# Substitutions in an antibody Fv against a DUF5615 domain-containing protein

The target, a DUF5615 domain-containing protein from Nitrosopumilales: MSDIEFLIDENILGLDRFLDGYEIKYRKIGDPDCPKRGSKDPEVAKFAQKNKLVVLTNDDKLTKQCDLLDVEYLFMDLRDFAKKVNEYSKSH

The starting Fv, heavy and light variable domains: VH: QVKLVESGGGVVQPGRSLRLSCEASGFTFDRYQDHWVRQAPGKGLEWVAVIFHDPSMIYYADSVKGRFTISRDNSKNTVFMQMDSLRAEDTAVYYCHRLEILLLRIFSYWGQGTLVTVSS VL: DIQMTQSPSTLSASVGDRVTITCRASQFIDDNLAWYQQKPGKAPKLLIYKIDNLASGVPSRFSGSGSETHFTLTISSLQPDDVATYYCQEKSGYLVTFGQGTKVEIK

The site combined a helical stretch of the target (K64, D67, L68, L69) with the loop and strand that followed it (D70, E72, Y73), plus nearby I4, Q49 and V54. At the start, heavy CDR-H2 lay against the helix, CDR-H1 reached target Y73 and D70, and CDR-H3 ran alongside E72 toward I4 and V54. The light chain met target Q49, L68, L69 and D70.

All structures and effects on binding described here came from a prediction model, with no laboratory measurement behind them. Residues are numbered sequentially along each chain, not by an antibody scheme.

## Heavy L102P

Heavy L102, in CDR-H3, only grazed target E72. Owing to L102P, the complex was predicted to weaken, so the starting design stayed in place.

The mutant had no reliable pose from which to read contacts. Proline restricts the backbone, and the neighbors at heavy 103 and 104 both made backbone hydrogen bonds to target E72, so it may have disturbed the loop shape they needed.

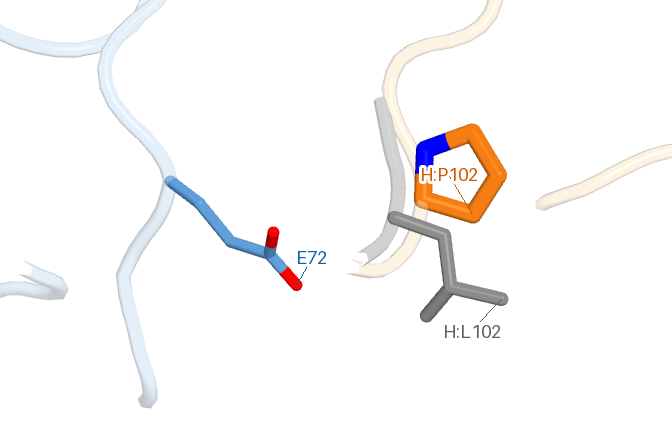
Heavy L102P near target E72, with the old side chain in gray, the new one in orange and target residues in blue. In every panel, a dashed line is a polar contact in that particular model; the text goes by what most predictions agree on, which may be fewer bonds.

## Heavy D54N and heavy L103N

Heavy D54 formed a salt bridge with target K64, while heavy L103 rested against target I4 and hydrogen bonded to E72 through its backbone. The computed verdict on this double mutant was inconsequential, and neither substitution was kept.

Heavy N54 only brushed K64, and heavy N103 lost I4 but retained the backbone bond. That suggested the salt bridge and the leucine's packing were not essential, although neither change was tried alone.

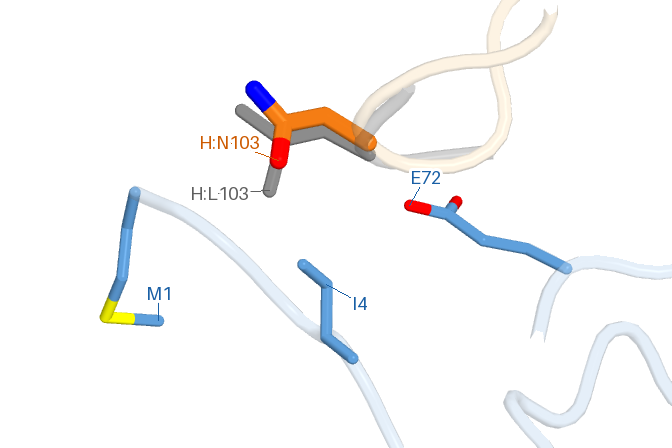
Heavy L103N with target M1, I4 and E72.

## Heavy L103F

This mutant changed only heavy L103, the leucine lying against target I4 and backbone-bonded to E72. Predicted affinity after L103F improved, and it became the best design so far.

Heavy F103 had the same partners as the leucine. Its broader ring may have covered the hydrophobic surface around I4 more fully. Since the asparagine mutant had been tolerated, this position seemed to offer an optional gain from packing.

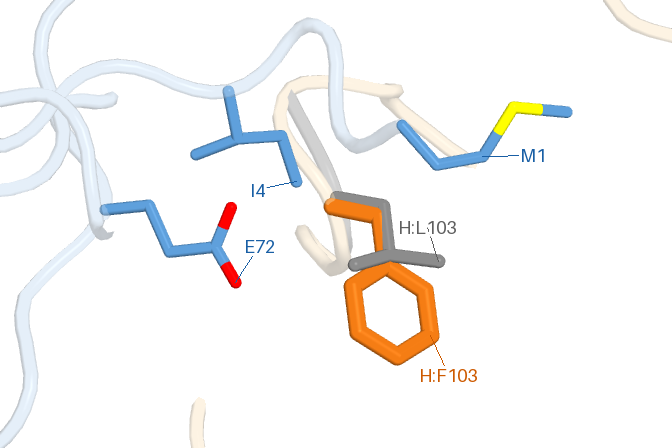
Heavy L103F with target M1, I4 and E72.

## Heavy L104W

Next door, heavy L104 nestled against target I4, K52 and V54 and made its own backbone hydrogen bond to E72. With tryptophan swapped in, the Fv ended up a weaker predicted binder than the best design so far, and leucine stayed.

Heavy W104 leaned on K52 and E72, losing I4, V54 and the backbone bond. Heavy R31 gained a salt bridge to target D67 and a hydrogen bond to the V71 backbone, which evidently did not compensate. The indole was probably too large for the space leucine had filled.

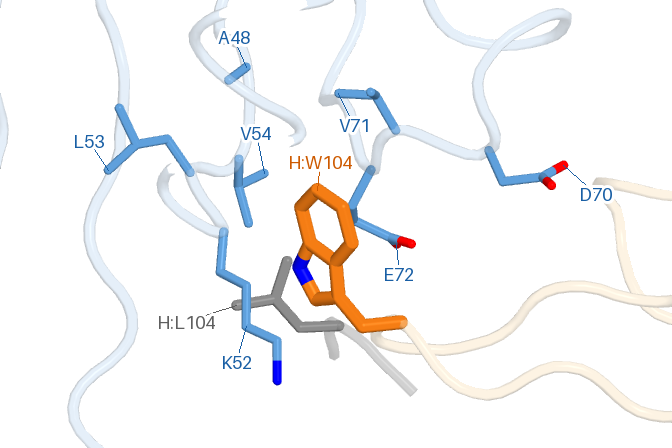
Heavy L104W among target A48, K52, L53, V54, D70, V71 and E72.

## Heavy F52Y and light L95R

Heavy F52 sat against target D67 and L68, whereas light L95 had no consistent contact with the target. Owing to the two substitutions together, the modelled complex strengthened, and both were carried forward alongside heavy L103F.

Heavy Y52 still rested on D67 but no longer on L68, and light R95 found no regular partner. A hydroxyl and a positive charge might both suit a site with several acidic residues, but no new polar contact appeared at either position. The gain remained unexplained and could not be assigned to one substitution.

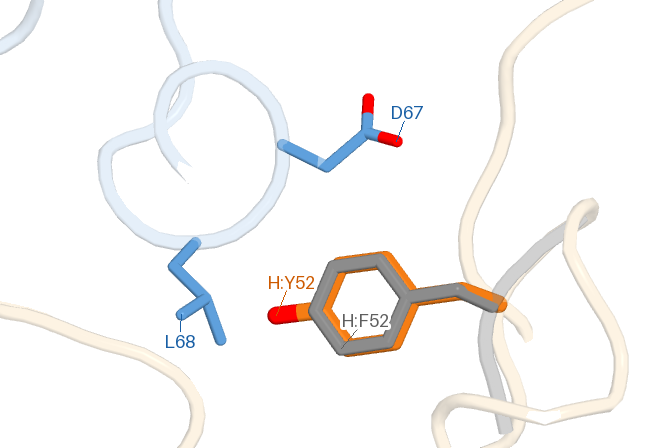
Heavy F52Y beside target D67 and L68.

## Heavy S56K

Heavy S56 had hydrogen bonded to target K64 in the starting design, but by now made only glancing contact. The predicted effect of S56K was negligible, so serine was retained.

Heavy K56 made no lasting contact with the target. Repulsion from K64 might have been expected, but a flexible lysine could presumably turn toward solvent.

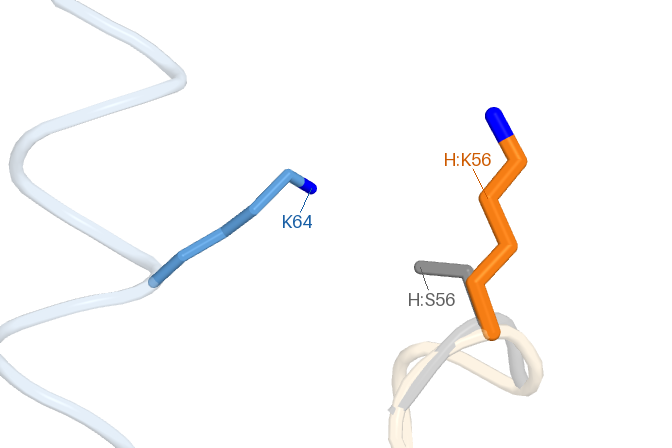
Heavy S56K near target K64.

## Light K50L

Light K50, initially hydrogen bonded to the backbone of target L69, only skimmed target Q49 in the best design so far. Computed affinity after K50L was essentially unchanged, and the substitution was dropped.

Light L50 did not engage the target. Elsewhere, heavy S56 regained its hydrogen bond to target K64, and light K91 stopped packing against target D70. Light position 50 appeared too peripheral for its charge to matter much.

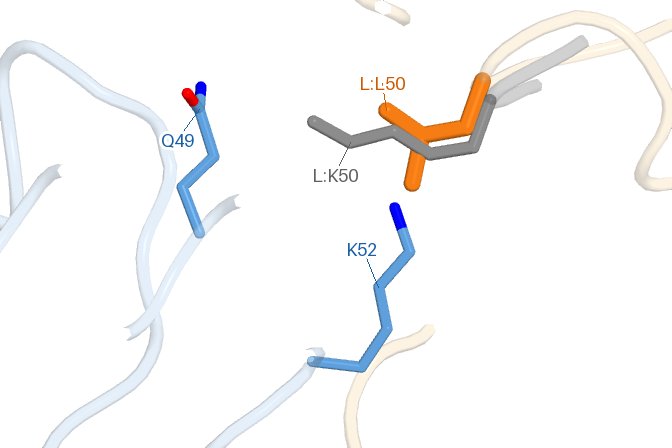
Light K50L near target Q49 and K52.

## Heavy L104F

Here phenylalanine replaced heavy L104, which touched target I4, K52 and V54 and was backbone-bonded to E72. The swap left a weaker predicted binder and was not kept.

Heavy F104 preserved the backbone bond and lay against K52, L53 and V54, but lost I4. The heavy S56 bond to target K64 appeared again, and light K91 lost its packing on target D70. Both aromatic replacements had given up I4, suggesting that this spot suited a branched aliphatic side chain better than a flat ring.

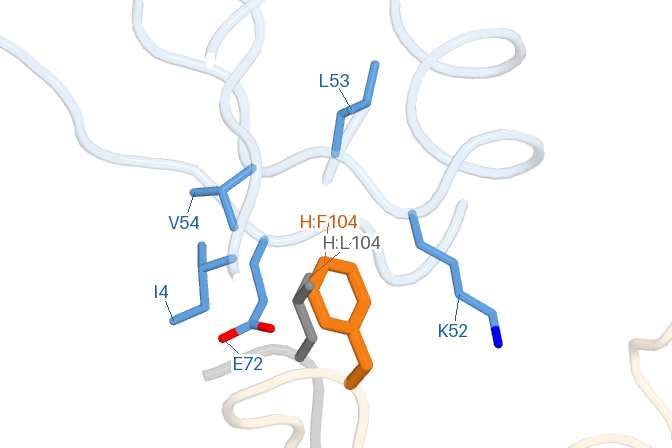
Heavy L104F with target I4, K52, L53, V54 and E72.

## Heavy Y59E and light N32F

Heavy Y59 covered target L68, and light N32 hydrogen bonded to target Q49. Owing to this pair, the complex was predicted to weaken sharply, and both substitutions were discarded.

Heavy E59 lost steady contact with the target. Light F32 traded the hydrogen bond for packing against Q49 and L69, while light K50 gained a bond to the target D70 backbone. Replacing an aromatic cover for L68 with a carboxylate was a plausible cost, but the phenylalanine could also have been responsible, since neither was tested separately.

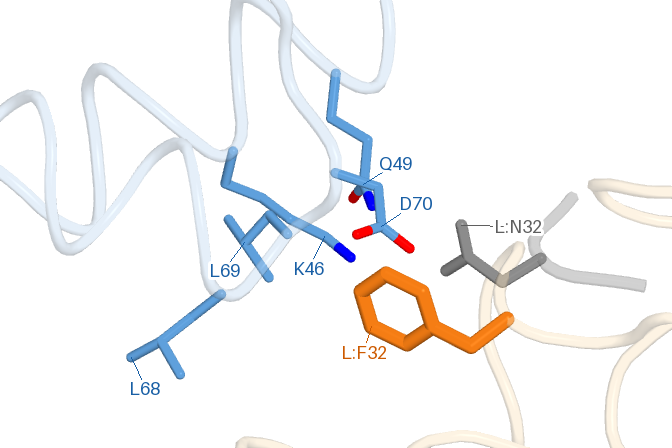
Light N32F with target K46, Q49, L68, L69 and D70.

## Heavy I106Y

Heavy I106, further along CDR-H3, had no persistent target contact. The computed verdict on I106Y was beneficial, and this mutant became the best design so far.

Heavy Y106 just reached target D70. So faint a contact hardly explained the gain. The tyrosine may have supported the loop or filled space beside D70, but that was only a guess.

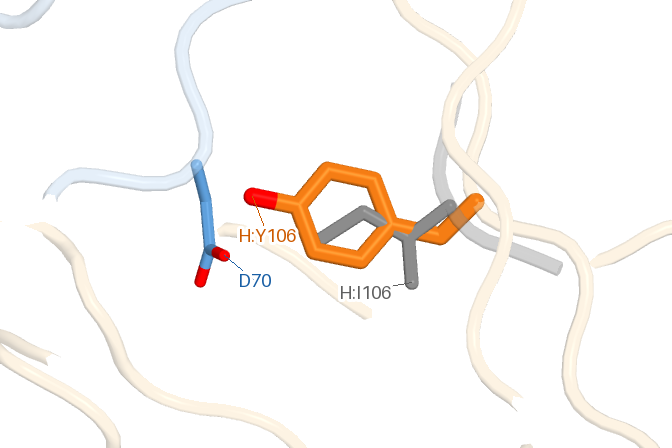
Heavy I106Y near target D70.

## Heavy L104K

In the updated design, heavy L104 lay against target I4 and V54, with its backbone bond to E72 intact. Predicted affinity after L104K was reduced, so leucine again stayed.

Heavy K104 kept the E72 bond, lay along target K52 and hydrogen bonded to that residue's backbone, but left both I4 and V54. Heavy I101 gained packing against target E72. Meanwhile, light D30 lost a salt bridge to target K46 that was present in the best design so far, and light K91 lost its packing on target D70. As with the aromatics, new contacts apparently could not replace leucine's fit against I4 and V54 together.

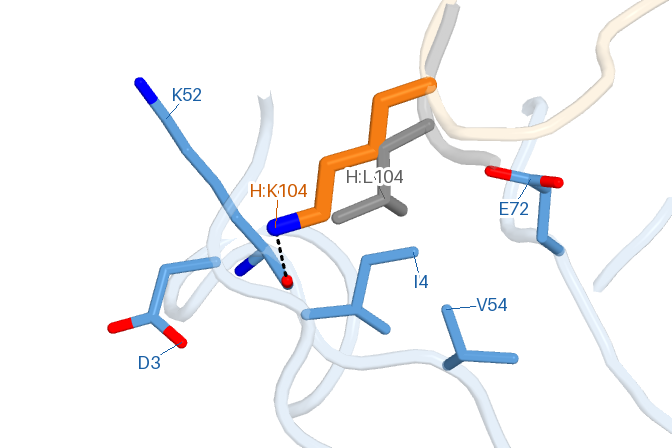
Heavy L104K with target D3, I4, K52, V54 and E72.

## Heavy H53E

Heavy H53 hydrogen bonded to both target D67 and Y73, linking the helix and the strand. With glutamate swapped in, the Fv ended up a far weaker predicted binder, and histidine was retained.

No dependable pose emerged for the mutant. Histidine can donate a hydrogen bond to a carboxylate, whereas glutamate normally cannot and would bring a like charge next to D67. That mismatch was the likely cause.

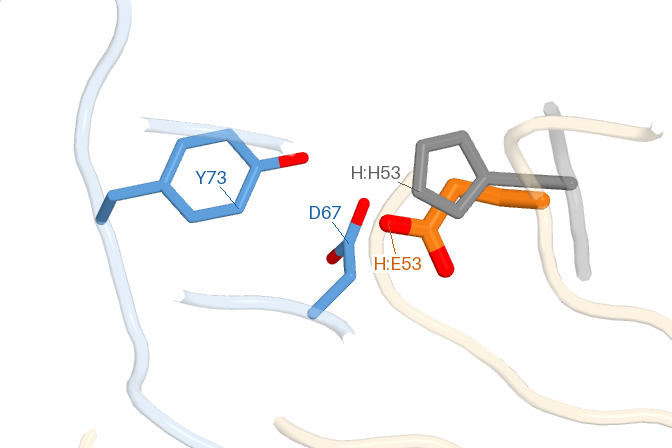
Heavy H53E, laid onto the earlier design's pose, with target D67 and Y73.

## Heavy I101R

Heavy I101 pressed against target D70. Owing to I101R, the modelled complex weakened, and the substitution was not adopted.

Arginine might have looked a natural partner for D70 or E72, but heavy R101 hydrogen bonded to the D70 backbone and formed no salt bridge. Heavy Y106 gained packing and a hydrogen bond with D70, without rescuing the mutant. Isoleucine's compact fit was probably worth more than an unpaired charge.

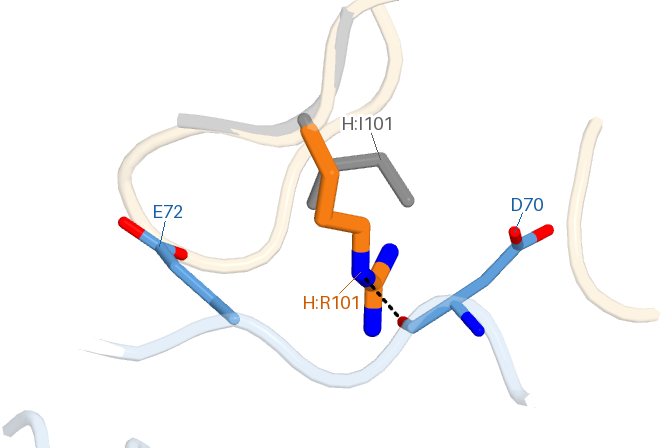
Heavy I101R with target D70 and E72.

## Light G93E

Light G93, in CDR-L3, was in marginal contact with target L68. The prediction for G93E showed no meaningful difference, so glycine remained.

Light E93 brushed target L68 and L69 without settling against either. The position presumably had room for a side chain but offered a carboxylate no useful partner.

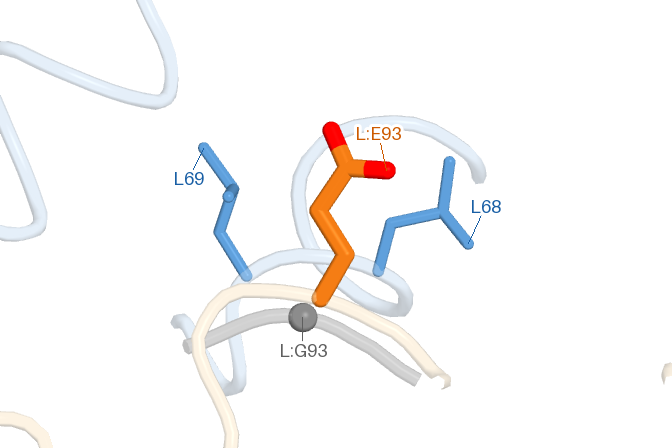
Light G93E near target L68 and L69.

## Heavy F29S

Heavy F29, in CDR-H1, made no regular contact with the target. Expected affinity after F29S was about the same, and the substitution was left out.

Heavy S29 also stayed clear of the target, which probably accounted for the result. A phenylalanine here often supports the loop from inside the domain, so this did not establish that serine would be harmless to folding.

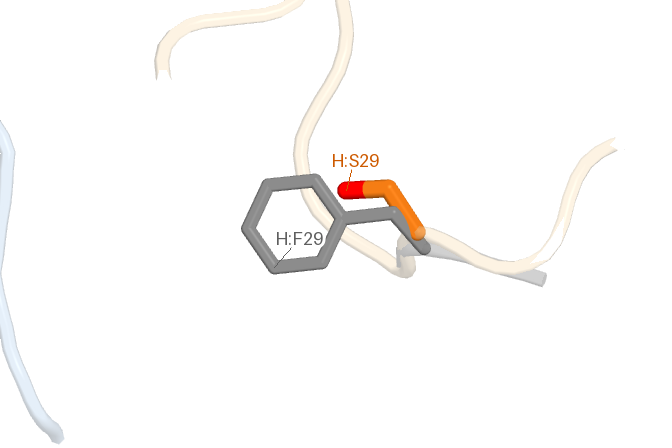
Heavy F29S, with no target residue close enough to be drawn.

## The resulting design and what the predictions favored

The best design overall carried heavy F52Y, L103F and I106Y, together with light L95R: VH: QVKLVESGGGVVQPGRSLRLSCEASGFTFDRYQDHWVRQAPGKGLEWVAVIYHDPSMIYYADSVKGRFTISRDNSKNTVFMQMDSLRAEDTAVYYCHRLEILFLRYFSYWGQGTLVTVSS VL: DIQMTQSPSTLSASVGDRVTITCRASQFIDDNLAWYQQKPGKAPKLLIYKIDNLASGVPSRFSGSGSETHFTLTISSLQPDDVATYYCQEKSGYRVTFGQGTKVEIK

It was predicted to bind far better than the starting Fv, although confidence in its modelled interface was only moderate.

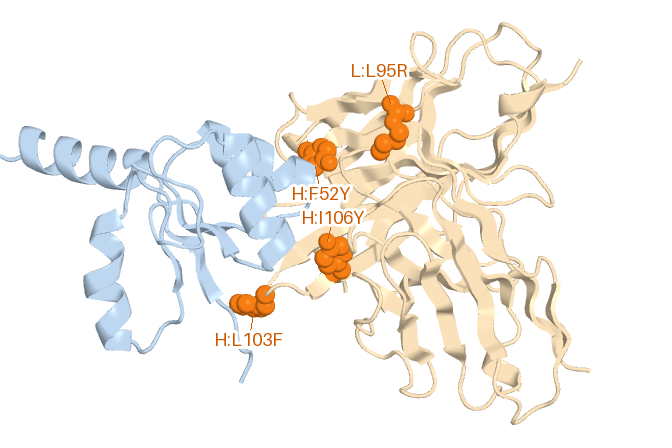
The whole final complex, with the target in pale blue, the binder in pale orange and the side chains that differ from the start as orange spheres.

The predictions favored a CDR-H3 that made backbone hydrogen bonds to target E72 and presented well-fitted hydrophobic side chains. That meant phenylalanine at heavy 103 against target I4, leucine at heavy 104 against I4 and V54, and isoleucine at heavy 101 against D70. Tyrosine was preferred at heavy 106, for less clear reasons.

Around the acidic part of the site, the favored design supplied hydrogen bond donors and a paired charge: heavy H53 for target D67 and Y73, and heavy Q33 and light K91 for D70. Heavy R31 held target Y73, while heavy M57, heavy Y59 and light Y94 covered target L68. Of these, only H53 was tested alone. Salt bridges from heavy D54 to target K64 and light D30 to target K46 completed the interface, though the former appeared dispensable. Heavy Y52 and light R95 were supported only as a pair.

Heavy 29 and 56 and light 50 and 93 tolerated the substitutions tried without any predicted gain. The predictions argued against glutamate at heavy 53, proline at heavy 102, arginine at heavy 101, aromatics or lysine at heavy 104, and the combination of heavy Y59E with light N32F.